A minibinder against a PepSY-like protein from Puia

The binder covered a face of beta strands on the target, a beta-lactamase-inhibitor-like PepSY-like domain-containing protein from Puia. This surface mixed hydrophobic side chains with charged and polar ones.

Target sequence: MKKLLGTLLAGLFCLAGVSTRAQVSGNTSILNVHAIGADAAAVRASRDFWSRVGEQKGEQWYKLQVGYQAEYTDGPVKGVYLYDKKGNWIYSILTYGEDRLPQEVRQLVRSTYYDFSINWVKEVSDAQNLVYVVHMESDKAWKEVAVQDGEMRVLHAFVK

Starting binder sequence: GLTKEERSKAAFARLGRLLRRIGEAQYDPRRLARLLAELRRIARENRDDGVVIAYIAVLAEELAERAPQRVQEVLAEHAESARRRRAARQ

Co-folded model of the target and the binder:
């Protein structure tokens, strides 16, 4: 429990690395984890990534102030994997469409919001949590909902 | 204090306002830093709610996607403006 909370908060600090990448004019640190002399923590992160998703994603690695990030696109799926300074996995976010949403989650959302179209899904994972964030739209509104363990919560709603 | 449910509803309302600001705002590094600081504060206050934490991660990732190009543009404009001011000081 404490370790998980610390990991998620560290993930938020890793997103502060957006400032590091963005504050330096095109000076985002693209990282080659295969280079001779590569940082041991970066190598550890890359091994963990490959064990989770496979070797052939063509992922791009970034050095952040708070750790390391891998990004890839595999057809309609986008993946972001975040690691701390020691190379330990913090979380991942997969972005995809309705067609890849697990059937049980899709059915829960569609049965409640039958007049909405699902625009995109972000699947957020860490060591103990799996949360589906579903963005959807009708003629008159949009909504974002979260599904975790078969329970749905409205995160945000906007009338057009 | 607030119950867990009440804290969650308050957090979602704050996050909804941040999402609107993301959609409406022109980004600069100072605005990005303030948005990330607010996200960190909400995360600390709600660290026992995995859904709130996951949504914060989603919002922060969206800021990261939008900010790099805009920040580069702002920095380039700043450098050009500084050169013009120097040239005008004859």
């Amino acid at each position: 429990m404490k370790k998980l909370l610390g990991t998620l908060l560290a993930g938020l600090f890793c997103l502060a690395g957006v400032s590091t990448r963005a504050q330096v004019s095109g000076n985002t640190s693209i990282l080659n984890v295969h280079a001779i002399g590569a940082d041991a923590a970066a190598v550890r992160a890359s091994r963990d990534f490959w064990s989770r998703v496979g070797e052939q994603k063509g992922e791009q690695w970034y050095k952040l102030q708070v750790g390391y990030q891998a990004e890839y696109t595999d057809g309609p799926v986008k993946g972001v994997y975040l690691y701390d300074k020691k190379g330990n996995w913090i979380y991942s976010i997969l972005t995809y469409g309705e067609d890849r949403l697990p059937q049980e989650v899709r059915q829960l959302v569609r049965s409640t919001y039958y007049d909405f179209s699902i625009n995109w899904v972000k699947e957020v994972s860490d060591a103990q949590n799996l949360v589906y964030v579903v963005h959807m739209e009708s003629d008159k509104a949009w909504k974002e909902v979260a599904v975790q363990d078969g329970e749905m919560r409205v995160l945000h709603a906007f009338v057009k | 204090g607030l119950t867990k449910e009440e804290r969650s509803k308050a957090a979602f309302a704050r996050l909804g306002r941040l999402l609107r600001r993301i959609g409406e705002a022109q980004y600069d590094p100072r605005r990005l830093a303030r948005l990330l600081a607010e996200l960190r504060r909400i995360a600390r206050e709600n660290r026992d709610d995995g859904v709130v934490i996951a949504y914060i991660a989603v919002l922060a990732e969206e800021l990261a996607e939008r900010a790099p190009q805009r920040v580069q543009e702002v920095l380039a404009e700043h450098a050009e403006s500084a050169r013009r001011r120097r040239a005008a000081r004859q």

The binder had 90 residues and four helices. Helix 3 lay across the target's Tyr91, Ile93, Val124, Val131, Ala146 and Leu155, helix 1 reached its Arg153 and Leu155, and helix 2 touched its N-terminal segment. Every structure and outcome here was computed, not measured, with each effect on binding judged from how a structure prediction model rated the interface. Each variant was made from the running best and compared with it.

The first variant combined F12L, L32F and A67L. The binder's Phe12, in helix 1, rested on the target's Leu155, while the other two positions had no lasting contact. It ranked about level with the start and was not kept. The pose shifted, and the new leucine still met Leu155, suggesting that this contact did not require a ring.

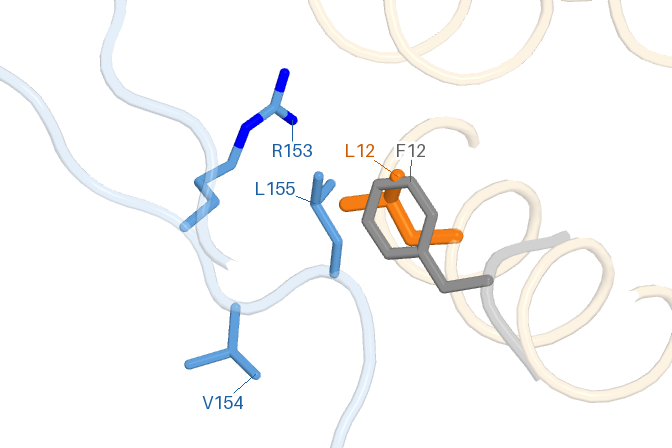
F12L beside the target's Arg153, Val154 and Leu155, with the old side chain gray, the new one orange and target residues blue. Here and below, any dashes link polar atoms that lie close in one sampled model; a bond that most other predictions lack is treated as absent in the text.

E61Q removed the charge from a helix 3 glutamate that lay against the target's Ile93. Predicted binding was essentially unchanged, and the start remained the running best. The glutamine hydrogen-bonded to the target's Gln69 and Tyr91, but these bonds may only have compensated for the lost packing on Ile93.

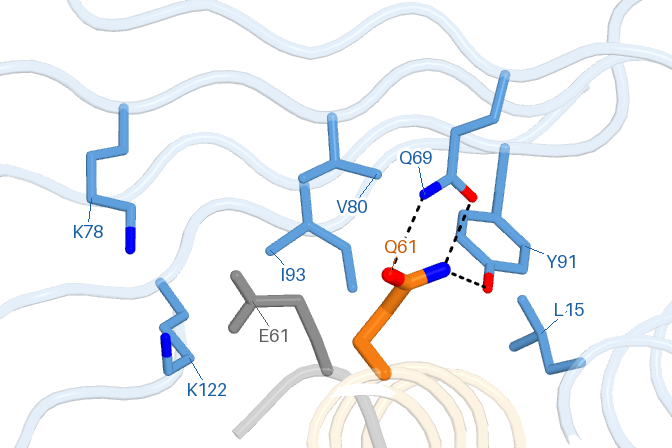
E61Q with the target's Gln69, Tyr91, Ile93 and Lys122.

In helix 2, R40N shortened an arginine that leaned on the target's Phe13. The variant scored about the same and was set aside. The asparagine only grazed the target's Leu12, so the original contact probably contributed little.

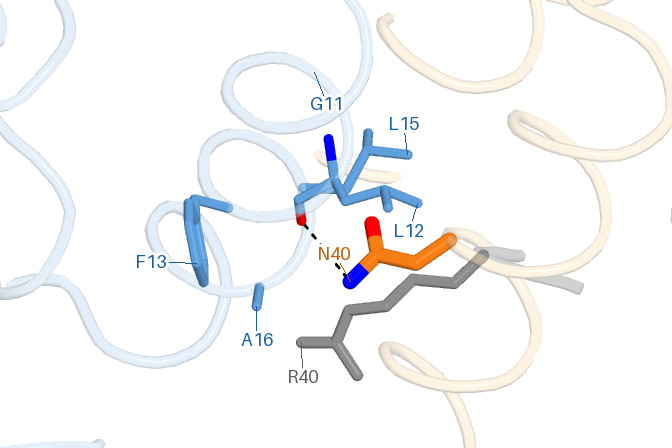
R40N near the target's Leu12 and Phe13.

R44Q changed another helix 2 arginine, which brushed the target's Leu9. The ranking hardly moved, and the edit was not kept. The glutamine found no regular partner, again suggesting that contact with the target's N-terminal segment mattered little.

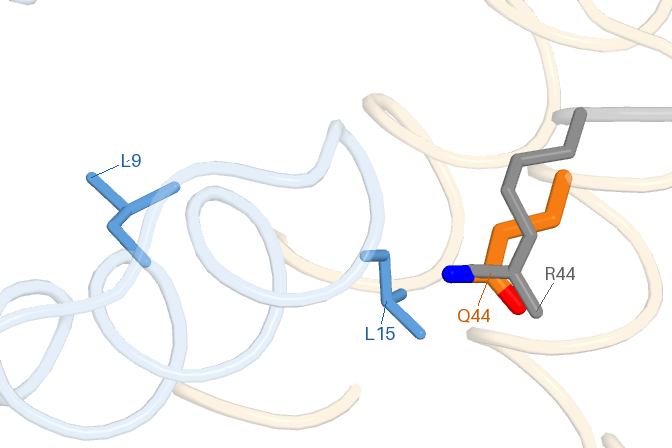
R44Q with the target's Leu9 and Leu15.

S8E, F12L and Y55L came together. The binder's Ser8 hydrogen-bonded to the target's Arg153, Phe12 lay on its Leu155, and Tyr55 both packed on Leu155 and hydrogen-bonded to the target's Glu144. This variant was predicted to bind more weakly and was dropped. The new Glu8 formed a salt bridge with Arg153, while the binder's Asp49 lost its own. Leucine at 55 packed on the target's Val133, Ala146 and Leu155 but could not bond to Glu144. That missing bond was a plausible cost, though no edit was tested alone.

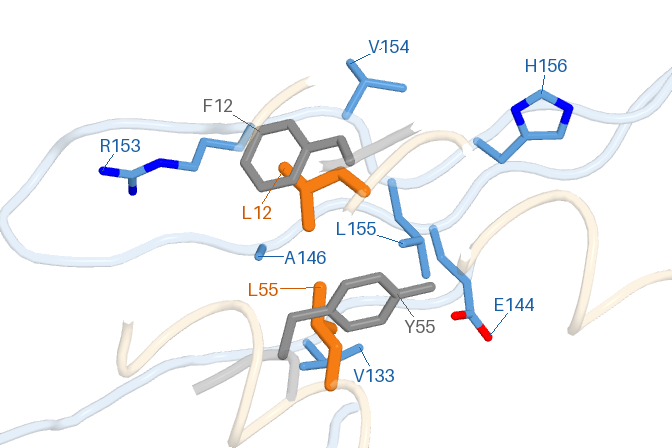
Y55L and F12L with the target's Val133, Glu144, Ala146, Arg153 and Leu155.

The next variant carried V51S, L63I and V71F. The binder's Val51, in helix 3, nestled among the target's Val131, Ala146, Gln148 and Arg153, whereas Leu63 and Val71 only skimmed the target's Val18 and Ala22. It ranked far worse and was discarded. The model could not place the binder reliably, leaving no new contacts to read. A small polar serine may have suited the valine's site poorly, but the other edits could also have contributed.

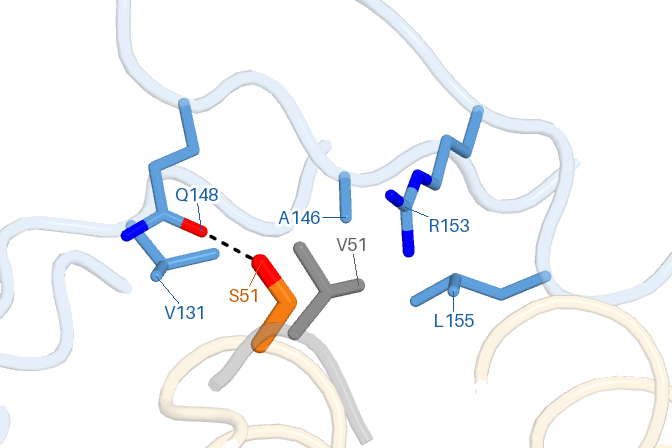
V51S among the target's Val131, Ala146, Gln148 and Arg153.

A54P replaced a helix 3 alanine that sat against the target's Val124 and Val131. It scored below the running best and was not kept. Proline retained both contacts and added the target's Asn129, but the binder's Val51 came away from Val131. Proline lacks the backbone NH that a helix uses for hydrogen bonding, so it may have distorted this closely fitted stretch.

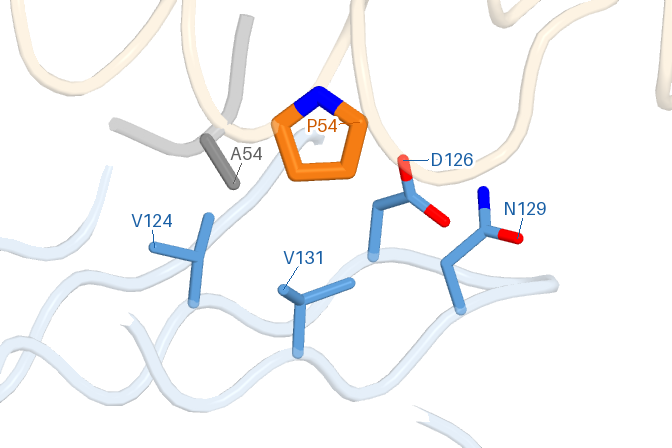
A54P with the target's Val124, Asn129 and Val131.

F12L was then paired with E62S. The binder's Phe12 packed on the target's Leu155, and Glu62 in helix 3 lightly touched the target's Trp120 and Lys122. The pair was predicted to bind more tightly and became the running best. The leucine kept the Leu155 contact, while the serine had no consistent partner. Removing the glutamate might have helped, since it had come near the target's like-charged Glu144 in the first variant, but this comparison could not divide the credit.

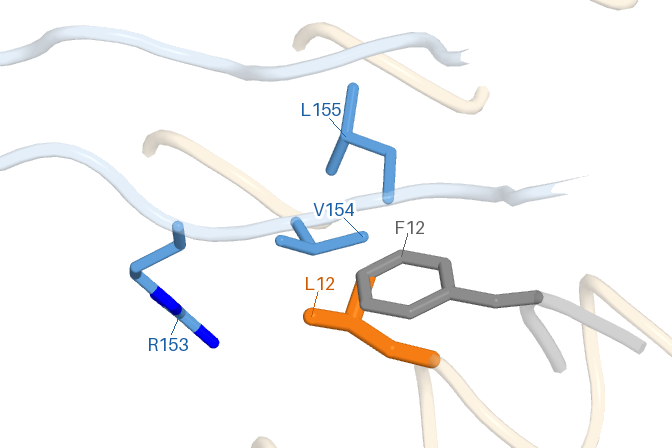
F12L next to the target's Arg153, Val154 and Leu155.

On that background, Y55F and E73Y removed the hydroxyl through which the binder's Tyr55 could bond to the target's Glu144, and replaced a helix 4 glutamate with no regular contact. The variant scored far below the running best and was dropped. Phenylalanine still packed on the target's Leu155 but made no bond to Glu144, and the new Tyr73 stayed clear. As with Y55L, this pointed toward the hydroxyl without isolating it.

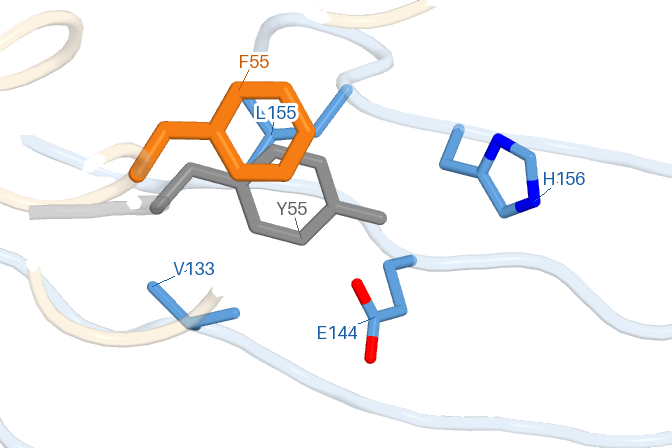
Y55F with the target's Val133, Glu144 and Leu155.

S8Q, E61Q and P68Q introduced three glutamines. The binder's Ser8 hydrogen-bonded to the target's Arg153, Glu61 packed on its Ile93 and now formed a salt bridge with its Lys122, and Pro68 in helix 4 had no stable contact. This variant ranked better, and all three edits were carried forward. Gln8 kept the bond to Arg153 and also packed against it. Gln61 bonded to the target's Gln69 and Tyr91 while packing on Tyr91 and Ile93, and Gln68 just reached the target's Arg21. E61Q alone had made little difference earlier, so the gain may have come from the other edits or from the combination.

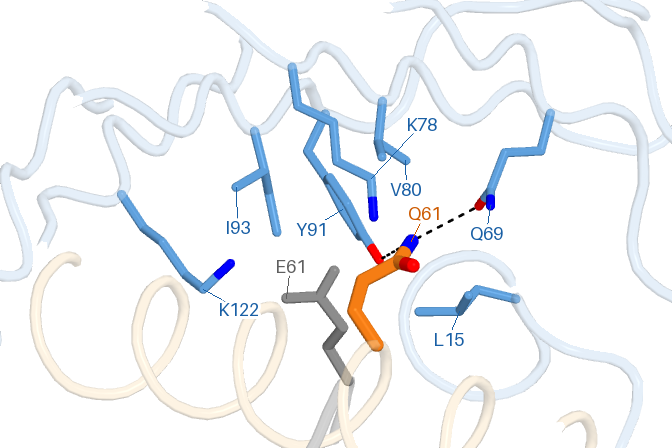
E61Q among the target's Gln69, Tyr91, Ile93 and Lys122.

L12F restored the original ring in place of the binder's leucine, which rested on the target's Leu155. Predicted binding weakened, so leucine stayed. Phenylalanine touched the target's Arg153 as well as Leu155, and the pose shifted. This single edit showed that leucine was favored in this background, perhaps because its smaller size let helix 1 settle more comfortably.

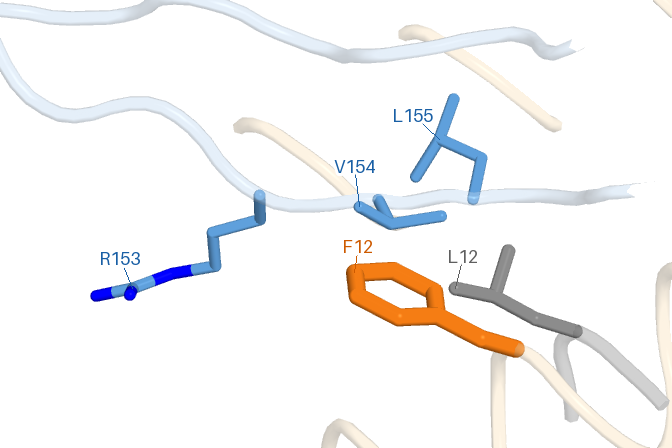
L12F against the target's Arg153, Val154 and Leu155.

Another variant joined L36K and L39Y in helix 2 with A54I in helix 3. The binder's Leu36 grazed the target's Phe13, Leu39 had no regular partner, and Ala54 fitted against the target's Val124 and Val131. It ranked far worse and was discarded. No dependable pose emerged. Isoleucine may have been too bulky for the alanine's space, although replacing two leucines could also have disturbed the binder's fold.

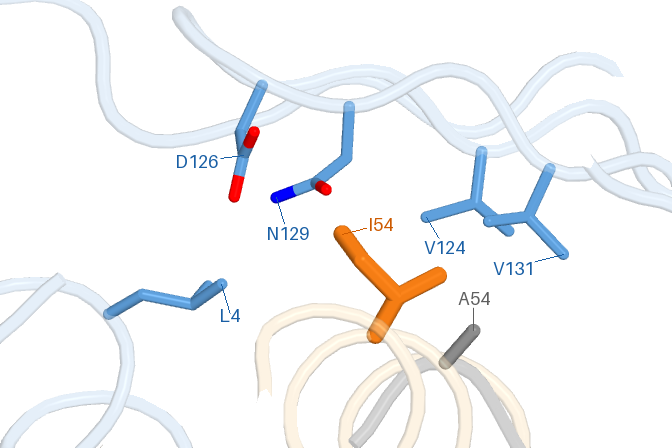
A54I with the target's Val124, Asp126, Asn129 and Val131.

V51R put a long, charged side chain in place of the binder's valine, which now packed on the target's Ala146. The result scored below the running best and was not kept. The arginine spread over the target's Val131, Ala146, Gln148 and Arg153 and hydrogen-bonded to the backbone of its Glu151. Despite that reach, a partly hydrophobic site beside positive Arg153 probably suited a compact, nonpolar residue better.

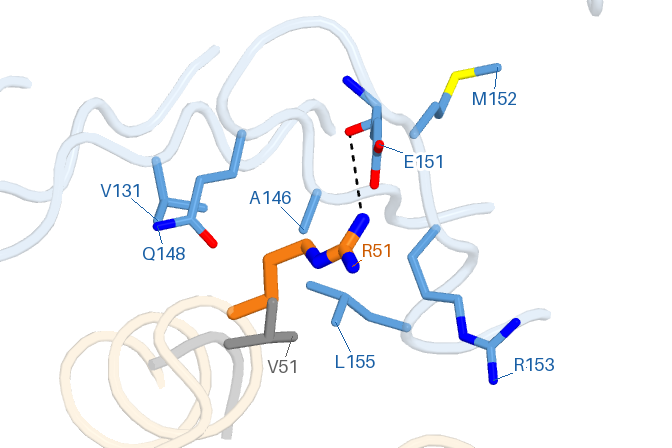
V51R with the target's Val131, Ala146, Gln148, Glu151 and Arg153.

L12F was next combined with R31K. The binder's Leu12 lay on the target's Leu155, while Arg31 in helix 2 had no persistent contact. The variant was predicted to bind more weakly and was set aside. The ring met Leu155, the lysine stayed clear, and the binder's Val51 slid from the target's Ala146 to its Val131. This agreed with the result for L12F alone.

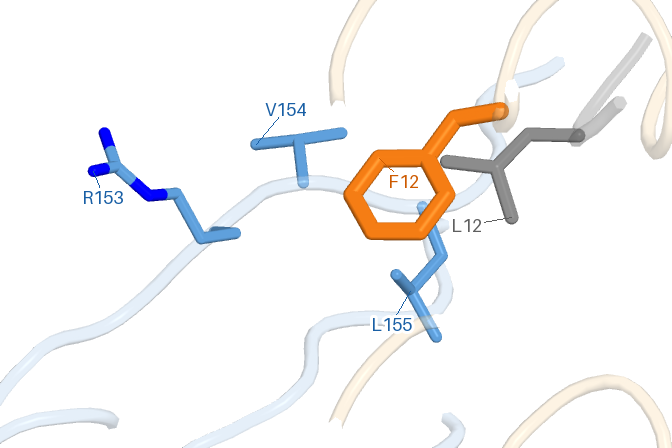
L12F alongside the target's Arg153, Val154 and Leu155.

A64G removed a methyl group in the loop between helices 3 and 4, where the binder's alanine only brushed the target's Val18. It ranked far better and became the running best. The glycine had no steady contact itself, but the binder adopted a different pose, with helix 4 lying along the target. The binder's Glu65 and Gln69 hydrogen-bonded to the target's Thr28, and Gln72 to the target's Gln69 and Tyr91. Further along, the binder's Leu75 packed on the target's Tyr91, Ala76 and Ala79 on its Ile90, and Arg83 formed a salt bridge with its Asp84. Glycine permits backbone angles that other residues disfavor, which likely allowed the turn that brought helix 4 into place.

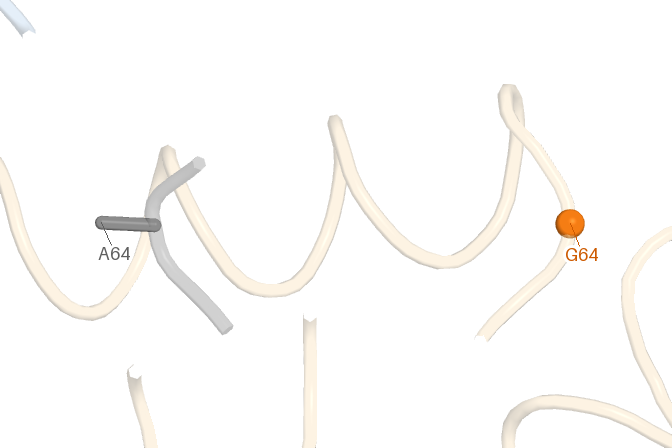
A64G, with the old binder laid onto the new pose and no target residue close enough to be drawn.

L12M, A57F and V58Q followed. The binder's Leu12 packed on the target's Leu155, Ala57 on its Tyr91, and Val58 on its Lys122 and Val133. The variant ranked worse and was dropped. Methionine kept the Leu155 contact, Phe57 extended onto the target's Ser92 and Ile93, and Gln58 bonded to the target's Glu144. However, the binder's Gln8, Tyr55 and Gln61 lost their hydrogen bonds to the target's Arg153, Glu144 and Lys122, respectively. The larger side chains may have upset an established fit, though no single edit could be blamed.

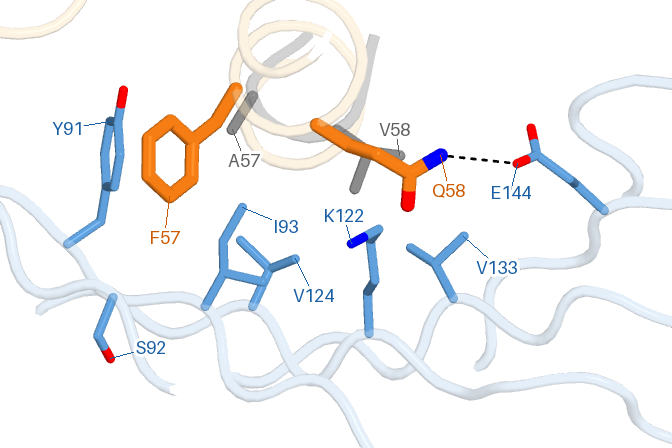
V58Q and A57F with the target's Tyr91, Ile93, Lys122, Val133 and Glu144.

Q72W placed a large ring system in helix 4, where the binder's glutamine bonded to the target's Gln69 and Tyr91 and packed on its Leu82. Predicted binding stayed about the same, and glutamine was retained. Tryptophan covered the target's Leu64, Val66, Leu82 and Tyr91 and kept the Tyr91 bond. The bond to the target's Gln69 disappeared, as did that between the binder's Tyr55 and the target's Glu144, so gains and losses may have balanced.

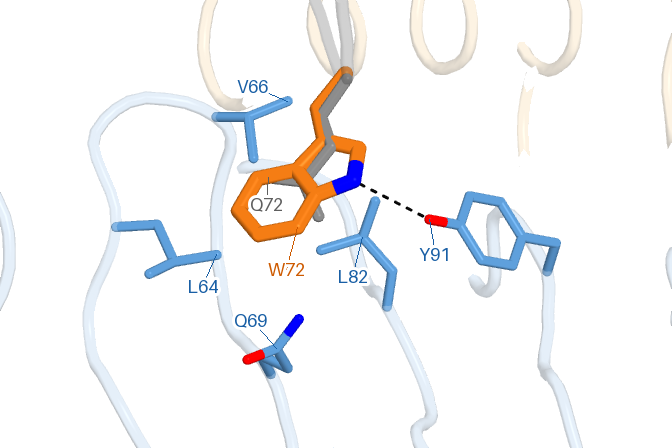
Q72W with the target's Leu64, Val66, Gln69, Leu82 and Tyr91.

The best design overall carried S8Q, F12L, E61Q, E62S, A64G and P68Q. It ranked far better than the start, and its interface was predicted with confidence.

Final binder sequence: GLTKEERQKAALARLGRLLRRIGEAQYDPRRLARLLAELRRIARENRDDGVVIAYIAVLAQSLGERAQQRVQEVLAEHAESARRRRAARQ

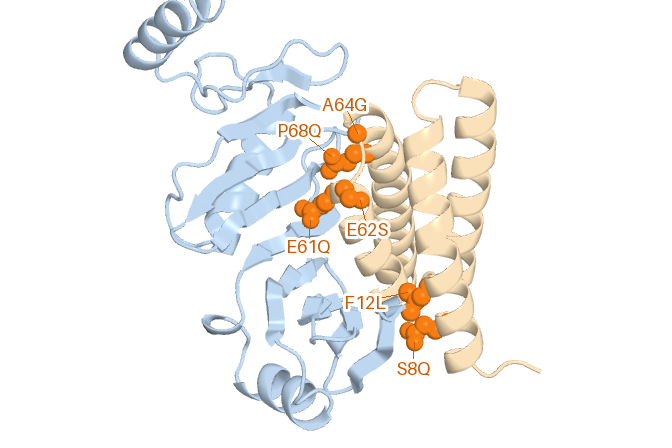
The final complex, with the target pale blue, the binder pale orange and side chains that differ from the start as orange spheres.

The predictions favored a binder anchored by helix 3, with compact nonpolar residues against the target's strands: Val51 on Ala146, Ala54 on Val124 and Val131, Ala57 on Tyr91, and Val58 on Lys122 and Val133. The binder's Tyr55 offered both a ring for the target's Leu155 and a hydroxyl for its Glu144, while Gln61 paired packing on the target's Ile93 with a bond to its Lys122. In helix 1, leucine was preferred to phenylalanine at 12, and glutamine at 8 held the target's Arg153. Glycine at 64 gave the clearest gain, apparently by letting helix 4 present polar groups to the target's Thr28, Gln69 and Asp84 and nonpolar ones to its Ile90 and Tyr91. Binder position 72 accepted glutamine or tryptophan.

The predictions argued against arginine at binder position 51, proline at 54 and phenylalanine at 12. Less certainly, because those edits came with others, they also disfavored serine at 51, larger side chains at 54, 57 and 58, and loss of the hydroxyl at 55.